# Antibody Fv swaps against an HTH cro/C1-type protein

The target was an HTH cro/C1-type domain-containing protein from Bdellovibrionota, possibly a single domain of it.

Target sequence: MKQDAKYDKKLKEFGMRVRSIREAKGWTLEQTEDYGWSNWQHLQKIESGKNVTLATIFKICEVFKIDPQTLFKD

Starting Fv, with heavy (HC) and light (LC) chains each numbered sequentially: VH: EVQLVESGGGLVQPGGSLRLSCATSGFKFSGLAMSWVRQPPGKALEWLGFIRDKRSGETTEYSASVKGRFSISRDNSQSILYLQMNTLRAEDSATYYCARGGFGSTDRYYWGQGTSVTVSS VL: DIVMTQSPSSLAVSAGEKVTMSCKSSQSLLHKIANINLLAWYQQKPGQSPKLLIYWASERQSGVPDRFTGSGSGTDFTLTINGVQAEDLAVYYCKQSYDGATFGGGTKLELK

Structure prediction before any mutation:
Amino acid sequence: MKQDAKYDKKLKEFGMRVRSIREAKGWTLEQTEDYGWSNWQHLQKIESGKNVTLATIFKICEVFKIDPQTLFKD
Amino acid sequence: EVQLVESGGGLVQPGGSLRLSCATSGFKFSGLAMSWVRQPPGKALEWLGFIRDKRSGETTEYSASVKGRFSISRDNSQSILYLQMNTLRAEDSATYYCARGGFGSTDRYYWGQGTSVTVSS
Amino acid sequence: DIVMTQSPSSLAVSAGEKVTMSCKSSQSLLHKIANINLLAWYQQKPGQSPKLLIYWASERQSGVPDRFTGSGSGTDFTLTINGVQAEDLAVYYCKQSYDGATFGGGTKLELK
């Protein structure tokens, strides 16, 4: 089955948006651990298009200090 | 103690080449993006480019003024940042600084002391 | 390319006075998703390397005195020094980091 392939473009677009926020703040992946992210390898996979849980979305918003709806605008 | 020390500056003829080094200590070099900035005597600062951290693929971006002539590289095992300058011109005469951080970084509060480059016949 | 214009190019004030300097960009520096303005202010004292004062338009870097205030959004930004001191003699640069990086031409602060 190709369920993940069906959403692959949207997952990659989401990952790119997360990366854009991180780089706008001037943080490298490893530096995110100084700001409350627990595992930079997990964030790297998210930025590359790995699917995430709702809890992970809330964690992203908490660490990067953004409104959850901002991640899904457009 | 965070330290950044530039070296390799000097007098060079137009059309020549020079490689600058930035020796770093006191932080995890491979986990940070690094930049080069220059300042001609009596003039404003000019950003030249940056290189991303190891985990971000060490990709580079350059200002239009030096793209194609300058290249930035890093040796993560020795914690050294490099600037290779080719086809040098009189207008490249400046003090060259290395700094922690990339183009999107706003925390470039660690700069080296600078190394002087003079391009003259 | 984003052009950064600073004014005035220089000014002289007495110690204790309030100083305001302007930085304008040719396009908006607001990162709409992160909701931050990608504008920084640097201080360069004579014979020294630049030092970051303000990031994200209005956030003071650690160790920067309260007399330094950054403000503005989009294309128009201001650095204010409320109660200038002798050690504030420097050139002040704004820098955009929205697309690559570009410094302004600088504002030189002199004390009378």

All structures and outcomes here were computed predictions, and none was confirmed by experiment.

## CDR-H2 and CDR-L1

The first mutant had glycine in place of HC Arg52 and threonine in place of LC Leu38. The arginine had formed a salt bridge with target Glu23, close to the like-charged target Arg19, and the leucine had rested on target Ala24. It ranked far worse than the starting design, which remained the current lead. No reliable pose emerged. Losing the salt bridge or the nonpolar contact could have been responsible, but the pairing left that unresolved.

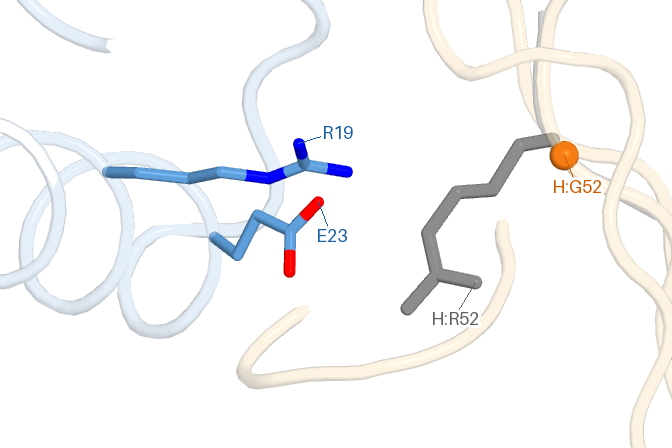
Glycine in place of HC Arg52, overlaid on the earlier pose near target Arg19 and Glu23, with the old side chain gray, the new residue orange and target residues blue. Here and below, any dashes link polar atoms that lie close in one sampled model; the text follows the consensus of the predictions, so the two can differ.

Next came leucine in place of LC Ile33, which had lain against target Arg17, Ile21 and Thr70. This ranked better and became the current lead. Leucine kept those partners, while LC Ala34 gained contact with target Ile21 and LC His31 shifted its packing from that residue to target Ser20. Moving the branch point outward probably let the loop settle more comfortably.

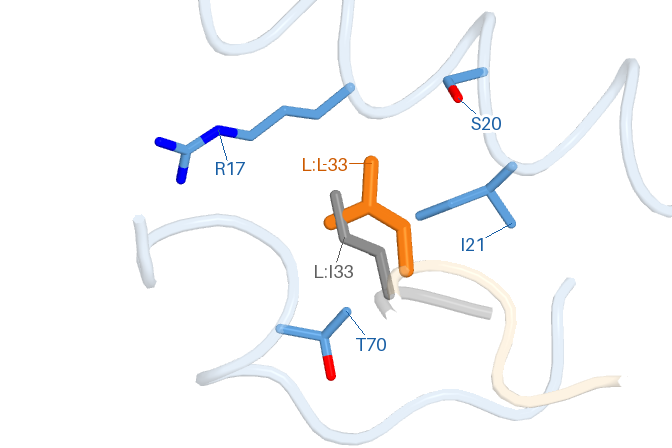
Leucine in place of LC Ile33, with target Arg17, Ser20, Ile21 and Thr70.

HC Asp53 sat against target Thr28, and with tyrosine in its place the design ranked worse. The tyrosine kept that contact and hydrogen-bonded to the backbone of target Leu29. However, HC Lys28 lost its salt bridge to target Glu30, HC Gly31 its backbone hydrogen bond to target Thr28, and HC Leu32 its contact with target Gln31. The ring likely crowded CDR-H1 away.

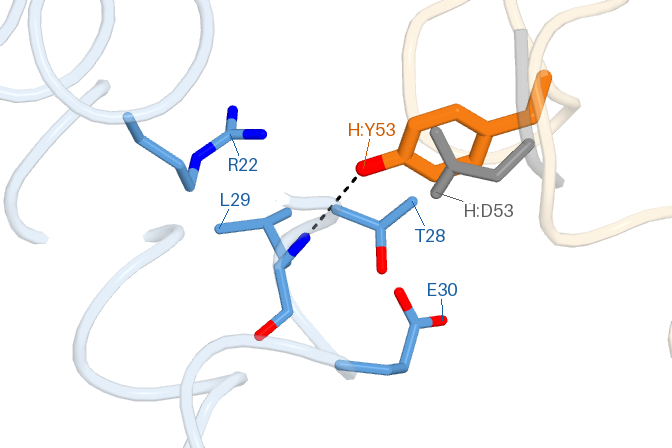
Tyrosine in place of HC Asp53, with target Arg22, Thr28, Leu29 and Glu30.

Threonine was then tried in place of LC Ile36, which had covered target Ala24 and Lys25. The mutant ranked far worse. Threonine only grazed the lysine, and HC Phe103 came off target Thr28. An alanine methyl and a lysine's hydrocarbon stem offer a greasy surface, for which threonine was probably too short and polar.

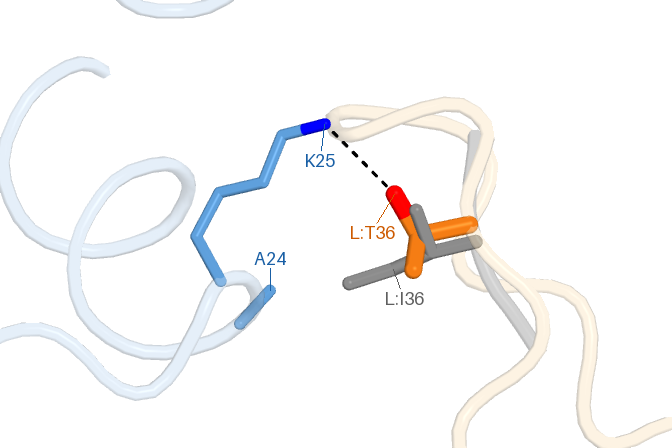
Threonine in place of LC Ile36, with target Ala24 and Lys25.

Phenylalanine in place of LC Leu38, the residue resting on target Ala24, ranked far worse than the current lead. The complex could not be placed with confidence, so there were no contacts to interpret. The rigid ring may have been too bulky for the space.

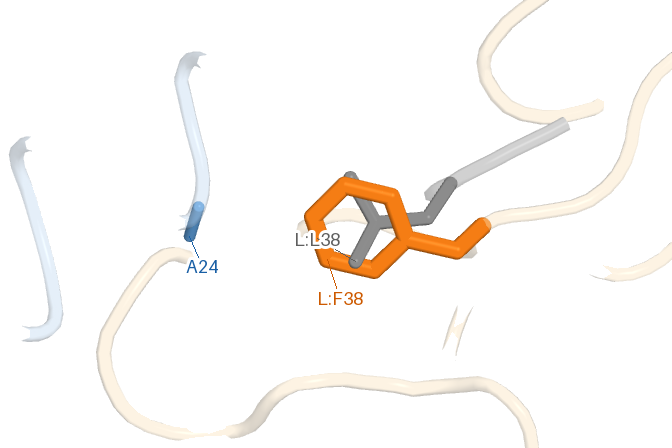
Phenylalanine in place of LC Leu38, beside target Ala24.

## CDR-H1 and the light chain at target Ala24

The following mutant combined serine in place of HC Gly31, whose backbone had bonded to target Thr28, with isoleucine in place of LC Leu38, against target Ala24. It ranked better, and both swaps were carried forward. Both contacts survived, and the serine also met target Glu30. New hydrogen bonds ran from HC Thr106 to the backbone of target Lys25 and from LC His31 to that of target Ser20. The fit seemed snugger, though neither swap could be credited alone.

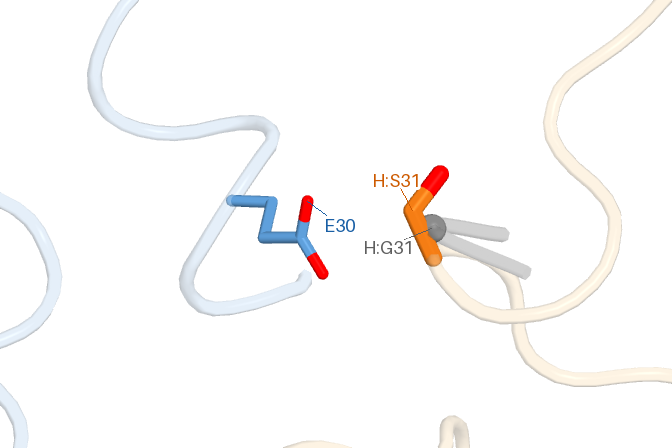
Serine in place of HC Gly31, beside target Glu30.

With valine in place of LC Ile38, which had leaned on target Ala24, the ranking stayed about level, and isoleucine was kept. Valine hardly reached the alanine, and HC Thr106 lost its packing against target Lys25. Apparently a slightly smaller aliphatic residue was tolerable here.

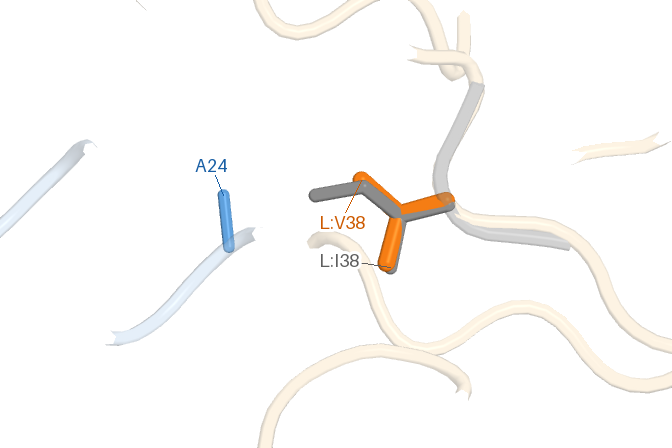
Valine in place of LC Ile38, beside target Ala24.

## CDR-H3 and its neighbors

HC Gly104 had only brushed target Glu23, Ala24 and Gly26. Putting glutamine in its place gave a mutant that ranked worse. Glutamine hydrogen-bonded to the backbone of target Ala24, but HC Phe103 left target Gly26 and Trp27, and HC Arg55 lost its salt bridge to target Glu30. A side chain here probably disturbed the loop's close approach.

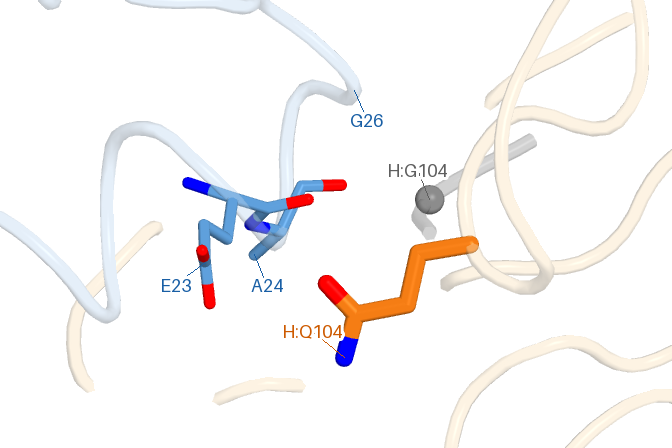
Glutamine in place of HC Gly104, with target Glu23, Ala24 and Gly26.

Another mutant carried serine in place of HC Asp107, which had made only glancing contact with target Gln31. It ranked worse. Serine found no lasting partner on the target, a change too small to explain the drop. The aspartate may have helped through its charge or by shaping the loop.

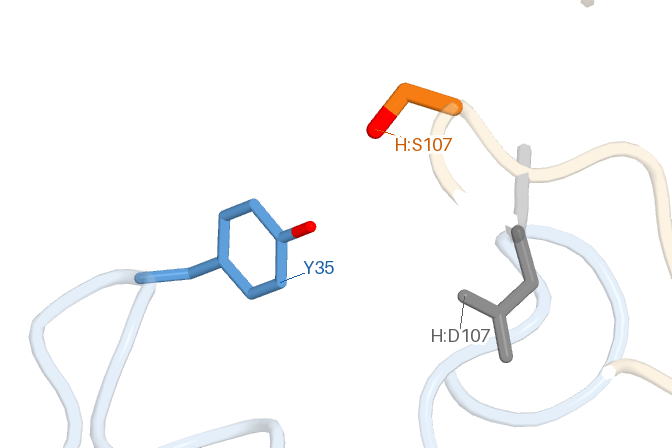
Serine in place of HC Asp107 near target Tyr35, with the earlier binder overlaid on the new pose.

Alanine in place of HC Ser31 was paired with tyrosine in place of HC Phe103. The serine had engaged target Thr28 and Glu30, and the phenylalanine had spread over target Glu23, Gly26, Trp27 and Thr28. The ranking was essentially unchanged, so neither swap was kept. Both new residues preserved those contacts, plausibly because their shapes were similar, although HC Thr106 stopped packing against target Lys25 and LC His31 lost its bond to the backbone of target Ser20.

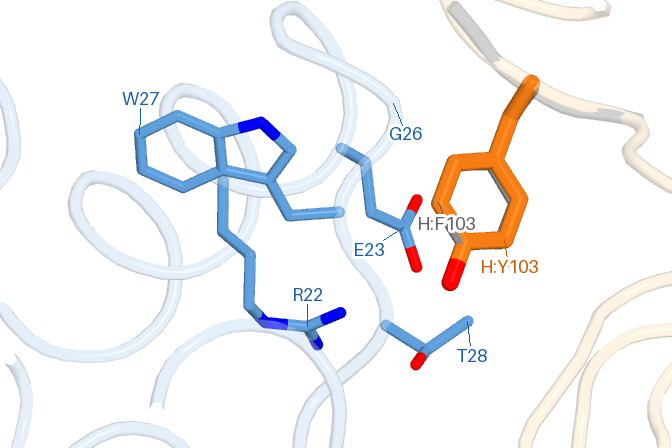
Tyrosine in place of HC Phe103, with target Arg22, Glu23, Gly26, Trp27 and Thr28.

## Around target Thr28 and the edge of CDR-L1

Glycine went in place of both HC Ser31, which had met target Thr28 and Glu30, and HC Asp53, which had also touched that threonine. This mutant ranked far worse and yielded no dependable pose. Earlier leads had managed with HC Gly31, so suspicion fell on losing the aspartate, or on loosening both loops at once.

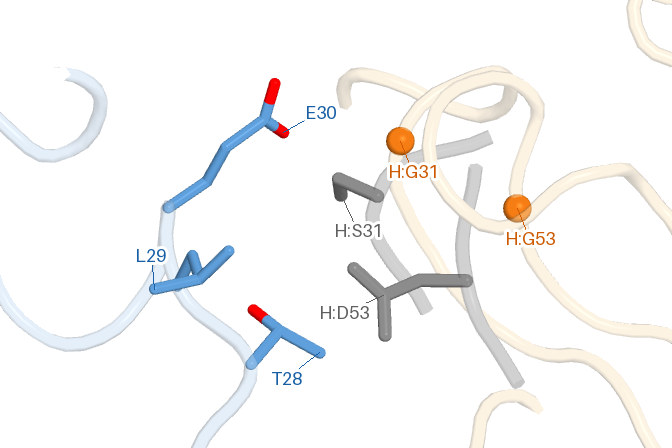
Glycines in place of HC Ser31 and HC Asp53, with target Thr28, Leu29 and Glu30.

Arginine in place of LC Lys32, a residue with no persistent target contact, ranked about the same and was not adopted. Arginine found no partner either, and HC Thr106 slipped off target Lys25. Exchanging positive charges outside the contact surface presumably mattered little.

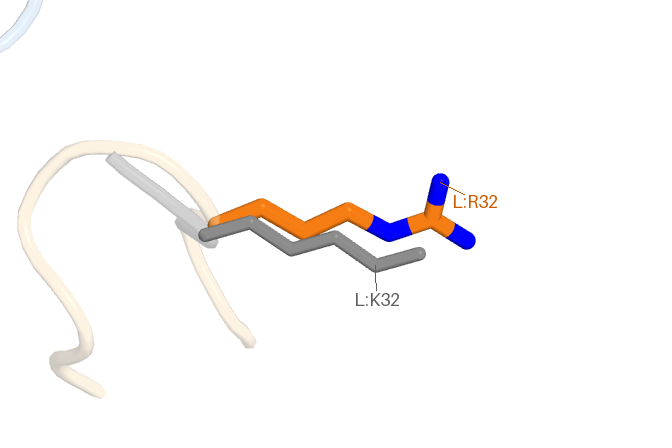
Arginine in place of LC Lys32, with no target residue near enough to show.

Tyrosine in place of HC Phe103 returned, now with glutamate in place of HC Gly104. The ring had covered target Glu23 and Gly26 through Thr28, while the glycine had skimmed target Glu23, Ala24 and Gly26. The pair ranked far worse. Tyrosine held no stable contact, and glutamate merely grazed target Ala24, Lys25 and Gly26. Also gone were HC Arg55's salt bridge to target Glu30 and LC His31's bond to the backbone of target Ser20. Since tyrosine had been tolerated in another pairing, glutamate was the likelier cause, perhaps through bulk and repulsion from target Glu23.

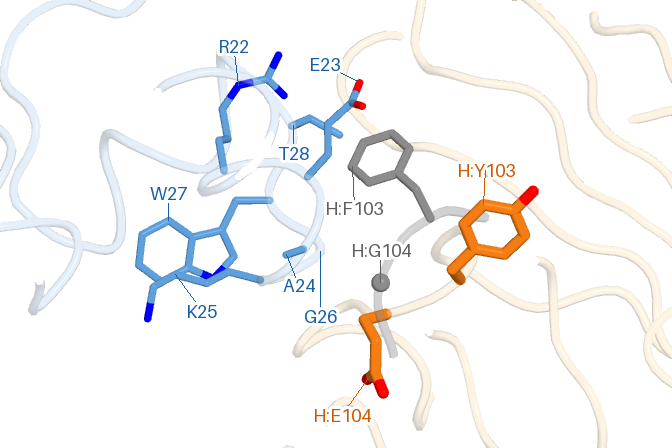
Tyrosine in place of HC Phe103 and glutamate in place of HC Gly104, with target Arg22 through Thr28.

## The heavy-chain loops from target Glu23 to Gln44

Glutamate was tested in place of HC Leu32, which had pressed against target Gln31. The mutant ranked better and took over as the current lead. Glutamate hydrogen-bonded to that glutamine, HC Arg108 packed against it too, and HC Asp107 bonded to target Tyr35. HC Thr106 gave up target Lys25 for Gly26. A hydrogen-bond acceptor likely suited the glutamine's amide better than leucine had.

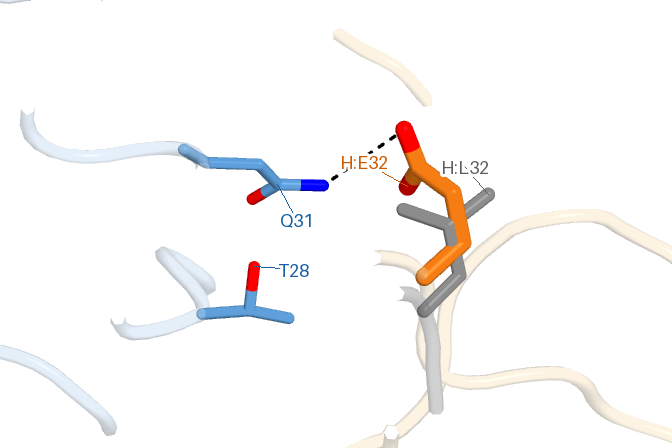
Glutamate in place of HC Leu32, with target Thr28 and Gln31.

Glycine in place of HC Arg55 came together with arginine in place of HC Phe103. The old arginine had contacted target Leu29 and Trp40, salt-bridged to Glu30 and bonded through its backbone to Gln44; the ring had covered target Glu23 and Gly26 through Thr28. The design ranked about level, and the current lead stood. Glycine retained only the backbone bond, and the new arginine scarcely reached target Glu23. Fresh hydrogen bonds, from HC Asp53 to the backbone of target Leu29 and from HC Ser56 to target Arg19 and Arg22, may have compensated.

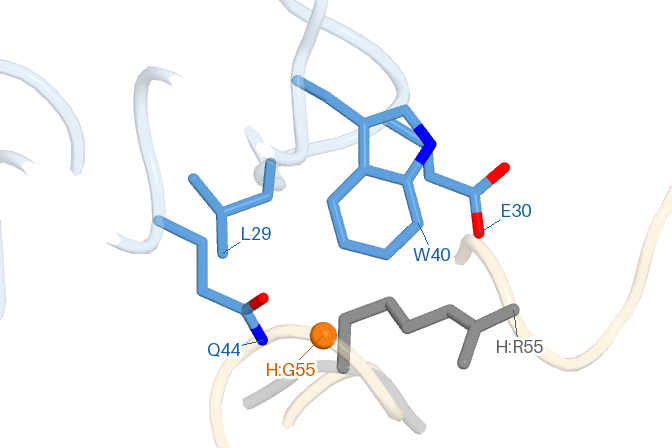
Glycine in place of HC Arg55, with target Leu29, Glu30, Trp40 and Gln44.

Serine in place of HC Gly104, which had lightly touched target Glu23, Ala24 and Gly26, ranked worse. Like glutamine, it bonded to the backbone of target Ala24, while HC Phe103 lost target Glu23, Gly26 and Trp27. That even a small side chain cost something suggested the loop needed glycine's compactness or backbone freedom.

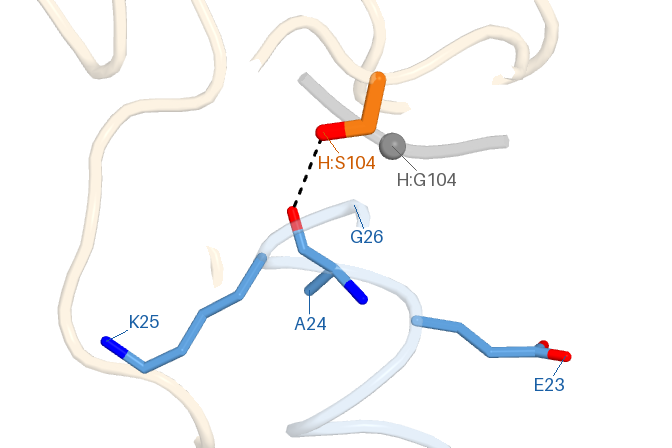
Serine in place of HC Gly104, with target Glu23, Ala24, Lys25 and Gly26.

## What the target wanted from a binder

The best design carried HC Ser31, HC Glu32, LC Leu33 and LC Ile38. It ranked far better than the start and had a confidently predicted interface.

Final Fv: VH: EVQLVESGGGLVQPGGSLRLSCATSGFKFSSEAMSWVRQPPGKALEWLGFIRDKRSGETTEYSASVKGRFSISRDNSQSILYLQMNTLRAEDSATYYCARGGFGSTDRYYWGQGTSVTVSS VL: DIVMTQSPSSLAVSAGEKVTMSCKSSQSLLHKLANINILAWYQQKPGQSPKLLIYWASERQSGVPDRFTGSGSGTDFTLTINGVQAEDLAVYYCKQSYDGATFGGGTKLELK

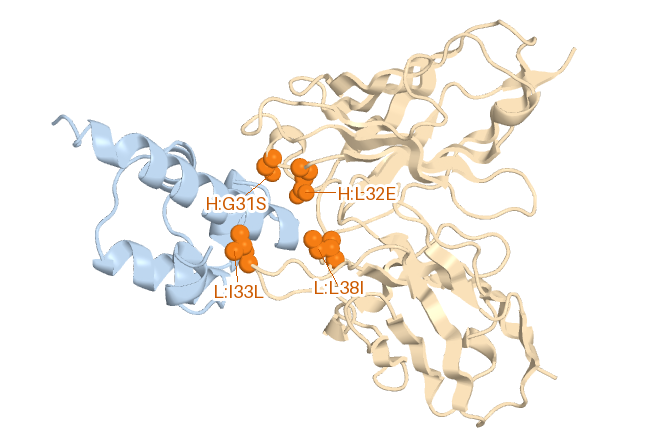
The whole final complex, with the target pale blue, the binder pale orange and side chains differing from the start as orange spheres.

On the light chain, the predictions favored aliphatic side chains along the target's Arg17 to Lys25 helix: leucine at LC 33, isoleucine at LC 36, and isoleucine or valine at LC 38. LC His31 and LC Trp56 added hydrogen bonds and packing there.

On the heavy chain, they favored a small residue at HC 31, glutamate at HC 32 facing target Gln31, aspartate at HC 53 and HC 107, and glycine at HC 104. Salt bridges joined HC Lys28, Arg52 and Arg108 to target Glu30, Glu23 and Asp34, respectively, though none was tested alone. HC Arg55 and HC Phe103 made broad contacts, yet could be replaced together with little change.

The swaps to avoid, by these predictions, were threonine at LC 36, aromatic rings at LC 38 or HC 53, and added side chains at HC 104. At those last two positions, a new hydrogen bond did not make up for the neighboring contacts that were lost.